The target is a nucleotidyltransferase domain protein from Spirochaetales, and the sequence shown may be just one domain of it. The site joins two surface loops with neighbouring parts of helices and strands, and the binder is a nanobody of 125 residues.

Target sequence: MNNIDSIRNELDILTKIIAETIPVEQIYLFGSYAYGIPHKDSDLDLYIVLKDETPIREMEAIEAVGLAIYKKQNHAIDLLVHKKSKFLDRSTGITTIERIVSTKGIKIYG

Starting nanobody: QVQLVETGGGLVQAGGSLRLSCAASGRDVSKYVYAWFRQAPGTEREFVALIFPIGITYYADSVKGRFVISRDNDKNMAYLQMNSLKSEDTAIYYCGAVRPADSDAFPEPSGYAYWGQGTQVTVSS

Backbone model:
Amino acid sequence: MNNIDSIRNELDILTKIIAETIPVEQIYLFGSYAYGIPHKDSDLDLYIVLKDETPIREMEAIEAVGLAIYKKQNHAIDLLVHKKSKFLDRSTGITTIERIVSTKGIKIYG
Amino acid sequence: QVQLVETGGGLVQAGGSLRLSCAASGRDVSKYVYAWFRQAPGTEREFVALIFPIGITYYADSVKGRFVISRDNDKNMAYLQMNSLKSEDTAIYYCGAVRPADSDAFPEPSGYAYWGQGTQVTVSS
Repeated sequence: MNNIDSIRNELDILTKIIAETIPVEQIYLFGSYAYGIPHKDSDLDLYIVLKDETPIREMEAIEAVGLAIYKKQNHAIDLLVHKKSKFLDRSTGITTIERIVSTKGIKIYG
Repeated sequence: QVQLVETGGGLVQAGGSLRLSCAASGRDVSKYVYAWFRQAPGTEREFVALIFPIGITYYADSVKGRFVISRDNDKNMAYLQMNSLKSEDTAIYYCGAVRPADSDAFPEPSGYAYWGQGTQVTVSS
């Protein structure tokens, strides 16, 4: 069974909303839907890479996306939001979530 | 495609106030970031203020506390309320627009896809 195919339409809807809301560079799906075994109660784990030059703060971006996707998702959504420079820097670490996202995650935008 | 028209410029005495308007027309204009820039003779276009679709605002240090940017998505308008005007505020003011995901540089003119023709603000002493 292809995990991402089962949620493709929801991901397309969410991706469009996120890109219309904040200055996004890339979006990754990670966690069970990307490389694990999802179950009916599994969250969708999304990592949003913000453009570095944006004046919007990471917490403001999280709040804005939360409001924009409210009641439009079929799954509980778990969001991580960081600027591109932090994402790239932490992607070189051995034990960081960004290493896992950059190596095993699925880029769904960007 | 988006068209922007600025209005509200004019001559005003130092210490006075002026309100600029930017009328936006086109597809999905409520989803754009709007910004005001200004340009005095012999200078580069300078960032003044911006507002995201969700209402989050940012200001240049030179205008913070004196200028207020706002938007009305029902009327597809962005506004710049300019208070406590100084002679240094004399410039042509331009409205710029871009979708949030399409800009790499919000405080820079290159970060914006659409521009109006500008409106002159002149502050006399």

Residues are numbered sequentially along each chain, without an antibody numbering scheme. All structures and effects on binding are computed, so they are plausible estimates rather than measurements. Each step edits the parent, meaning the best design so far, and every edited position belongs to the binder.

The first step changes phenylalanine 52 to isoleucine and tyrosine 58 to leucine, both in CDR2. Phe52 rests on the target's Pro23, while Tyr58 lies against its Pro55 and Ile56 and hydrogen-bonds to their backbone and to Glu60. The edits likely make the binder looser than the parent. No reliable pose emerges, perhaps because branched side chains cover the prolines less well than flat rings do.

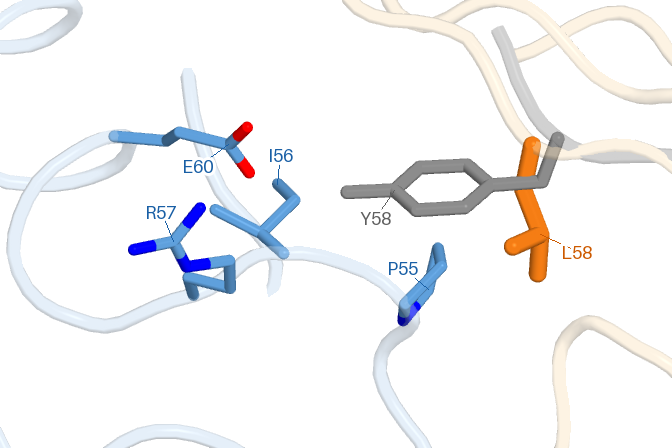
Tyrosine 58 to leucine, with the old side chain gray, the new one orange, and the target's Pro55, Ile56, Arg57 and Glu60 blue. Throughout, dashed lines are the polar contacts of just the one model drawn; the description keeps to bonds found in a majority of the models.

Step 2 changes aspartate 104 to asparagine in CDR3. Asp104 forms a salt bridge with the target's Lys51 but also sits near its negatively charged Glu25. The resulting design is predicted to bind more tightly than the parent. Asn104 hydrogen-bonds to Lys51, so the neutral amide probably relieves the repulsion while keeping a polar link. This variant becomes the parent.

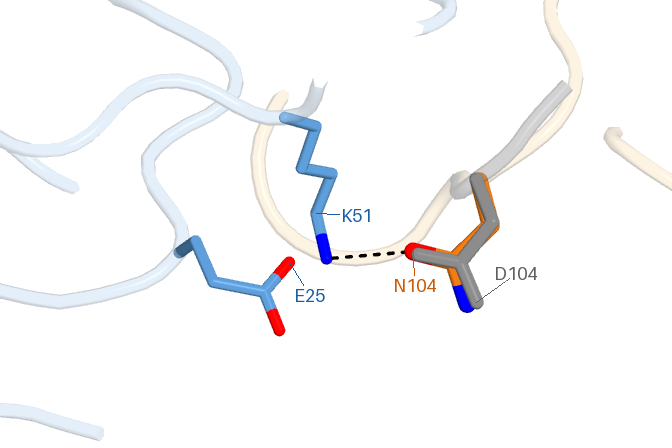
Aspartate 104 to asparagine, beside the target's Glu25 and Lys51.

Step 3 changes proline 100 to glutamate and asparagine 104 to threonine. Pro100 nestles against the target's Glu20, Thr21, Ile22 and Pro23, and Asn104 bonds to its Lys51. Set against the parent, this variant is a much weaker binder in the prediction, with no dependable pose. Glutamate may bring unwelcome charge near Glu20, and threonine may fall short of Lys51.

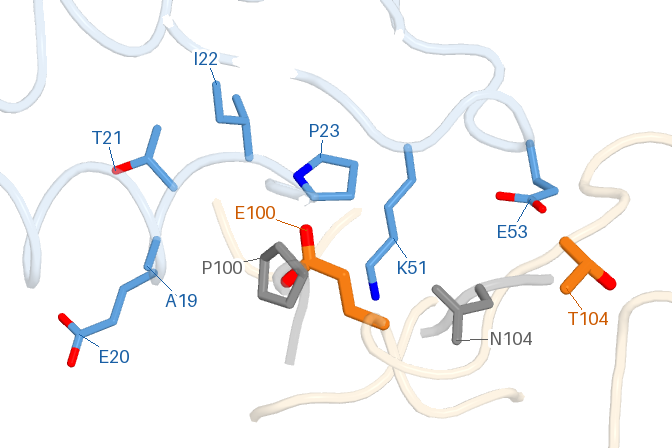
Proline 100 to glutamate and asparagine 104 to threonine, with target residues including Glu20, Pro23 and Lys51.

Step 4 changes phenylalanine 52 to tyrosine and isoleucine 54 to serine. These residues touch the target's Pro23 and Ala64, respectively. The pair is expected to loosen binding greatly, and the complex cannot be placed with confidence. Both edits put a hydroxyl at a nonpolar contact, which could be costly if it finds no partner.

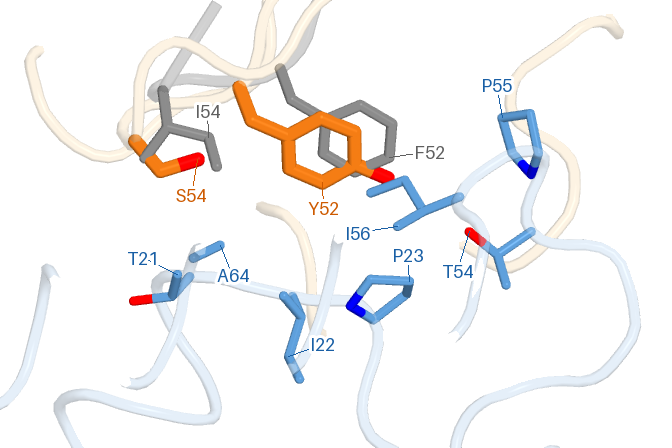
Phenylalanine 52 to tyrosine and isoleucine 54 to serine, with target residues including Pro23 and Ala64.

In step 5 the edits are leucine 50 to phenylalanine and alanine 101 to asparagine. Leu50 leans on the target's Pro55, and Ala101 on its Ala19. The outcome is a far looser predicted binder than the parent. Both replacements are larger and may crowd the interface, although the uncertain pose leaves this unconfirmed.

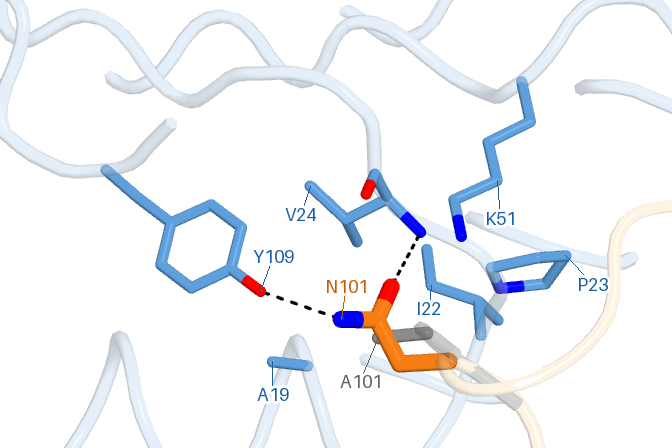
Alanine 101 to asparagine, near the target's Ala19, Ile22 and Val24.

Step 6 changes alanine 101 to glycine and serine 103 to glutamate. Ala101 contacts the target's Ala19, while Ser103 only grazes its Lys51. Compared with the parent, the variant is computed to be much weaker and has no trustworthy pose. Glycine removes a methyl group and frees the backbone, and glutamate adds charge near an already acidic surface. Either could be responsible.

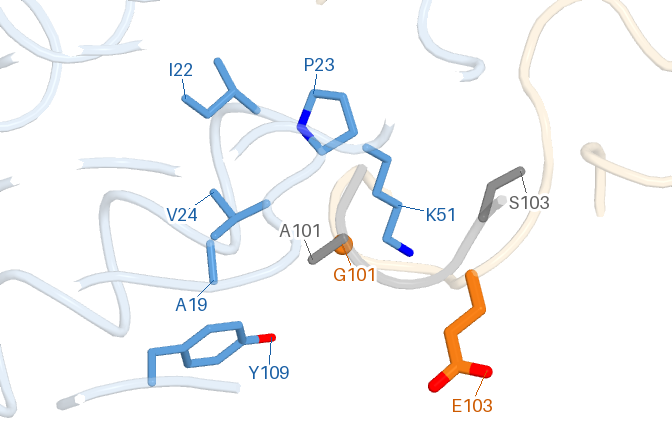
Alanine 101 to glycine and serine 103 to glutamate, with the target's Ala19, Val24 and Lys51.

Step 7 changes isoleucine 54 to alanine and alanine 101 to serine. The old side chains lie against the target's Ala64 and Ala19, respectively. Together the edits likely make a tighter binder. Ala54 now hardly reaches Ala64, whereas Ser101 stays against Ala19 and hydrogen-bonds to the target backbone at Ala19, Ile22 and Val24. A small hydroxyl plausibly suits this turn of exposed backbone, though the step does not separate the two edits. Both are carried forward.

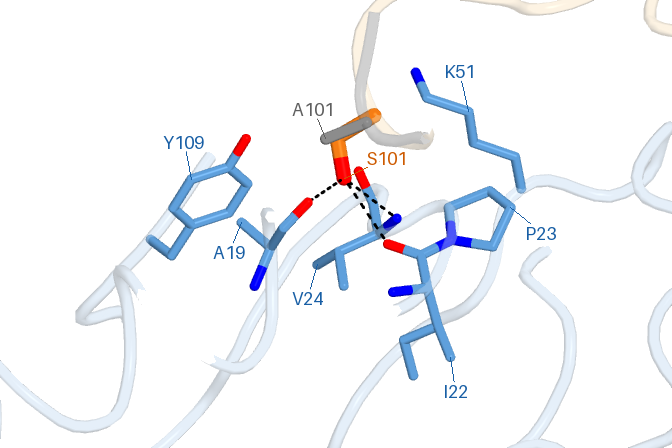
Alanine 101 to serine, beside the target's Ala19, Ile22 and Val24.

Step 8 changes isoleucine 56 to methionine and tyrosine 58 to tryptophan. The binder's Ile56 meets the target's Ile56 and Glu60, and Tyr58 still has its packing and hydrogen bonds around the target's Pro55. The resulting design is predicted to be about as tight as the parent. Met56 additionally reaches Ala64, while Trp58 retains only the Pro55 contact. Gain and loss may cancel, or the tyrosine's hydrogen bonds may matter little. The parent is kept.

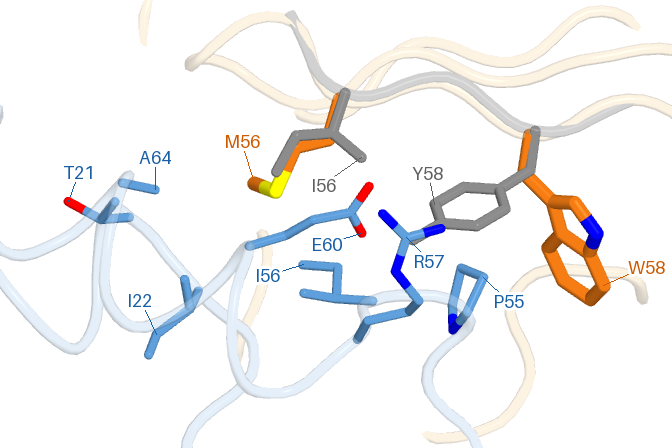
Isoleucine 56 to methionine and tyrosine 58 to tryptophan, with the target's Pro55, Ile56, Glu60 and Ala64.

Step 9 changes tyrosine 58 to histidine and serine 101 to alanine. Tyr58 engages the target's Pro55, Ile56 and Glu60, and Ser101 bonds to its backbone around Ile22. Against the parent, this variant is a weaker predicted binder. His58 touches only Pro55. Ala101 still meets Ala19 and bonds through its own backbone to Lys51, but the serine's bonds are gone. Since a similar loss of contacts at position 58 was tolerated in step 8, the missing serine hydroxyl is the likelier cause.

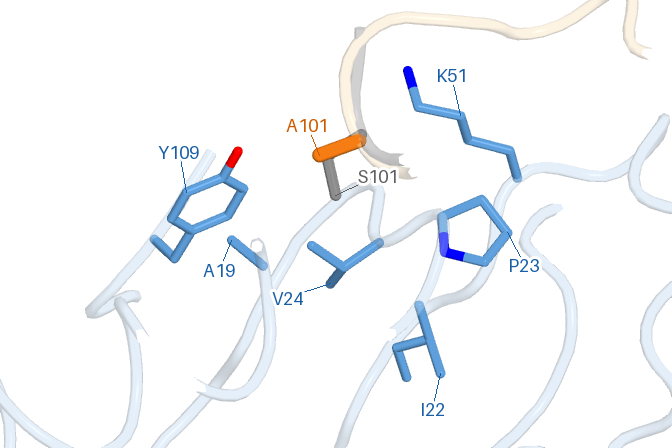
Serine 101 to alanine, with the target's Ala19, Ile22, Val24 and Lys51.

Step 10 changes phenylalanine 52 to glutamine and tyrosine 58 to methionine. In this parent Phe52 covers the target's Pro23, Pro55 and Ile56, and Tyr58 adjoins the latter two and Glu60. The edits likely make binding far looser, and no convincing pose is found. As in step 1, both rings disappear together, which suggests that this patch prefers at least one aromatic partner.

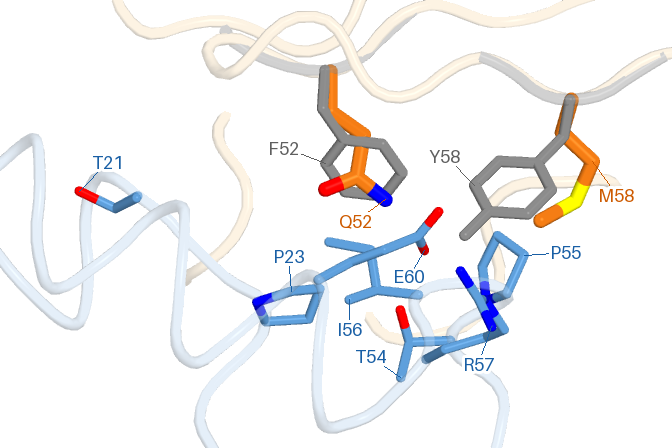
Phenylalanine 52 to glutamine and tyrosine 58 to methionine, overlaid on the parent's pose with the target's Pro23, Pro55 and Ile56.

Step 11 changes serine 30 to aspartate in CDR1 and proline 107 to leucine in CDR3. Neither old residue has a lasting contact with the target. The result is a much tighter predicted binder than the parent. Neither new residue makes a lasting contact, so direct contacts do not explain the gain, although a change in loop shape might. Both edits pass into the new parent.

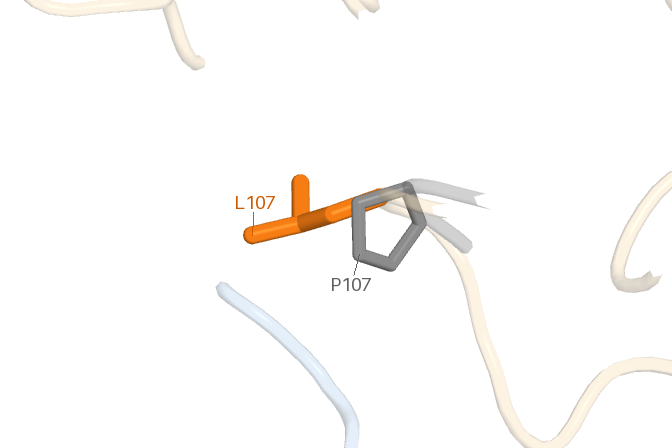
Proline 107 to leucine, with no target residue near enough to be drawn.

Step 12 changes isoleucine 56 to proline and tyrosine 58 to histidine. The binder's Ile56 lies on the target's Ile56 and Glu60, while Tyr58 now contacts only its Pro55. The variant is computed to be roughly equivalent to the parent, which stays. Pro56 preserves both contacts, and His58 rests on Pro55 and bonds to its backbone. Elsewhere, the binder's Phe52 gains the target's Pro55, Ser101 gains a backbone bond to Lys51, and Phe106 loses Thr54. Different rings appear able to serve at position 58.

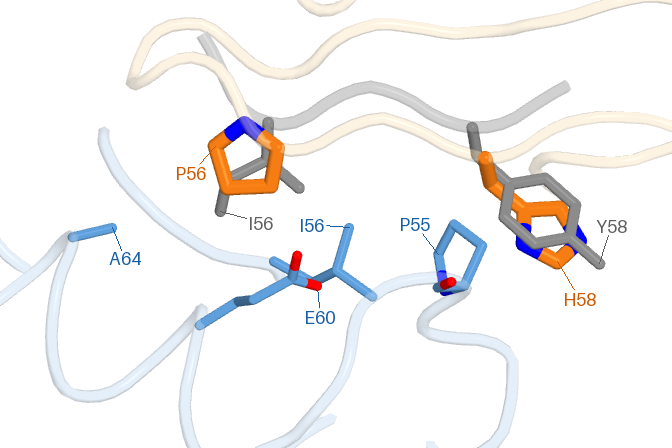
Isoleucine 56 to proline and tyrosine 58 to histidine, with the target's Pro55, Ile56 and Glu60.

Step 13 pairs isoleucine 56 to proline with alanine 105 to serine. The isoleucine meets the target's Ile56 and Glu60, and Ala105 just brushes its Glu53. These edits likely leave binding neither tighter nor looser, and the parent is retained. Both new residues keep the old contacts, and the surrounding shifts of step 12 recur. Position 56 seems to accept varied nonpolar shapes.

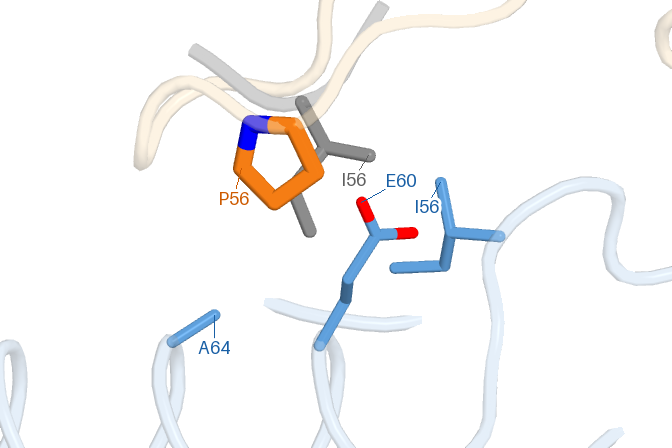
Isoleucine 56 to proline, beside the target's Ile56, Glu60 and Ala64.

Step 14 changes phenylalanine 52 to tyrosine and serine 103 to glutamine. Phe52 sits on the target's Pro23 and Ile56, and Ser103 skims its Lys51. The resulting binder is expected to be looser than the parent. Tyr52 keeps both contacts, Gln103 bonds to Lys51 through its backbone, and Phe106 gains the target's Lys51 and Glu53. However, Leu50 leaves Pro55, and Ser101 loses its bonds to Ala19 and Ile22. Either edit may shift the binder enough to cost more than it adds.

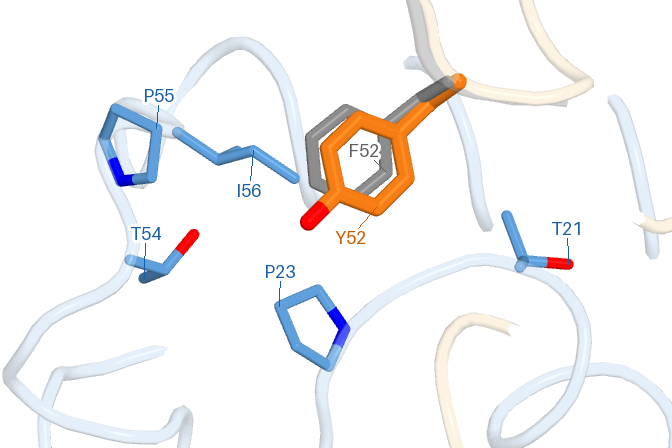
Phenylalanine 52 to tyrosine, with the target's Pro23, Pro55 and Ile56.

Step 15 changes isoleucine 56 to arginine and phenylalanine 106 to tyrosine. The isoleucine contacts the target's Ile56 and Glu60, and Phe106 fits against its Pro23, Thr54 and Pro55. Beside the parent, this variant is a far weaker binder in the prediction, and its pose is unresolved. Although arginine might pair with Glu60, its charge or the added hydroxyl may suit these largely nonpolar contacts poorly.

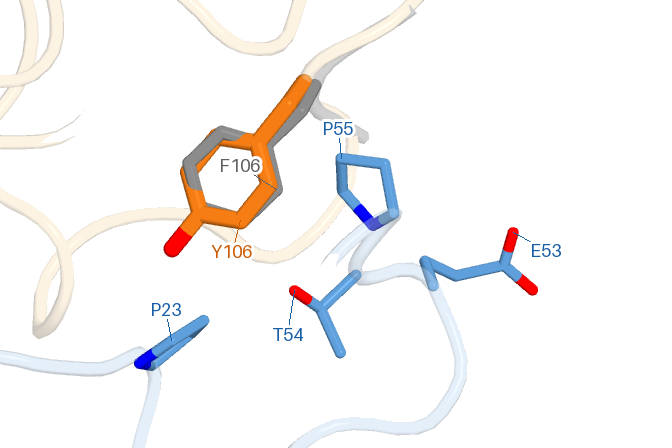
Phenylalanine 106 to tyrosine, overlaid on the parent's pose with the target's Pro23, Thr54 and Pro55.

Step 16 changes phenylalanine 52 to leucine, replacing the ring that lies on the target's Pro23 and Ile56. This edit likely makes the binder looser. Leu52 keeps Ile56 but loses Pro23. Because the edit is made alone, it supports the inference that the phenyl ring is valuable for spanning both residues.

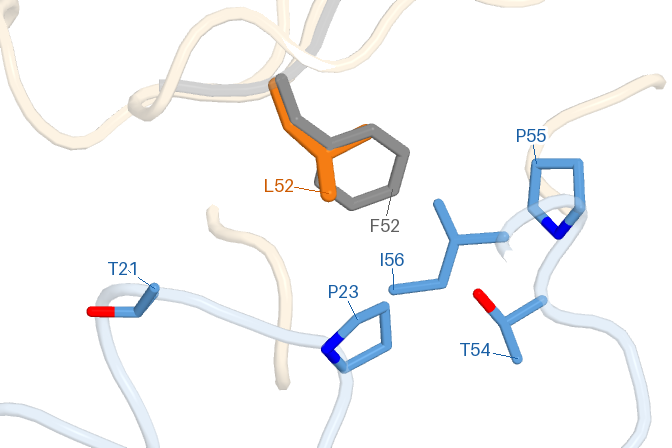
Phenylalanine 52 to leucine, with the target's Pro23, Pro55 and Ile56.

The best design is the product of step 11. It carries Asp30, Ala54, Ser101, Asn104 and Leu107, has a confidently modelled interface, and is predicted to bind far more tightly than the starting nanobody.

Final sequence: QVQLVETGGGLVQAGGSLRLSCAASGRDVDKYVYAWFRQAPGTEREFVALIFPAGITYYADSVKGRFVISRDNDKNMAYLQMNSLKSEDTAIYYCGAVRPSDSNAFLEPSGYAYWGQGTQVTVSS

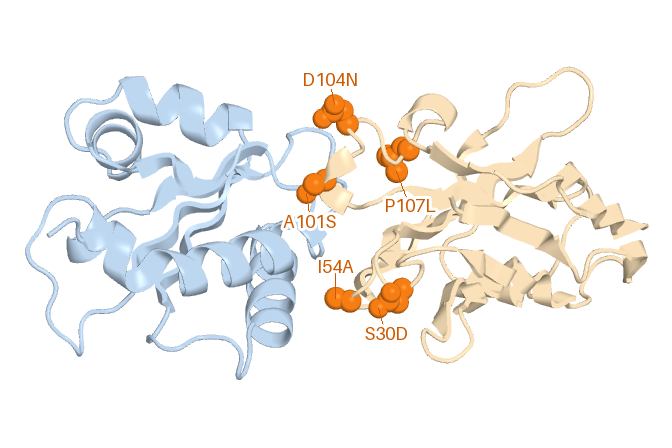
The whole final complex, with the target pale blue, the binder pale orange, and side chains that differ from the start as orange spheres.

For this target, the predictions favor nonpolar cover over Pro23, Pro55 and Ile56, supplied by the binder's Leu50, Phe52, Pro100 and Phe106. Phenylalanine is preferred at 52, while position 58 accepts several rings and position 56 several nonpolar side chains. Around this core, they favor a small hydroxyl at 101 for the target's backbone and a neutral amide at 104 between its Lys51 and Glu25. The binder's Lys31 keeps its salt bridge to the target's Glu20, though it is never varied. Asp30 and Leu107 are worth keeping together, even without a contact to explain their benefit.

The predictions argue against removing the ring at 52 or placing negative charge near the target's Glu25. More tentatively, since the evidence comes from paired edits, they disfavor a larger side chain or glycine at 101, and hydroxyls or charges within the nonpolar core.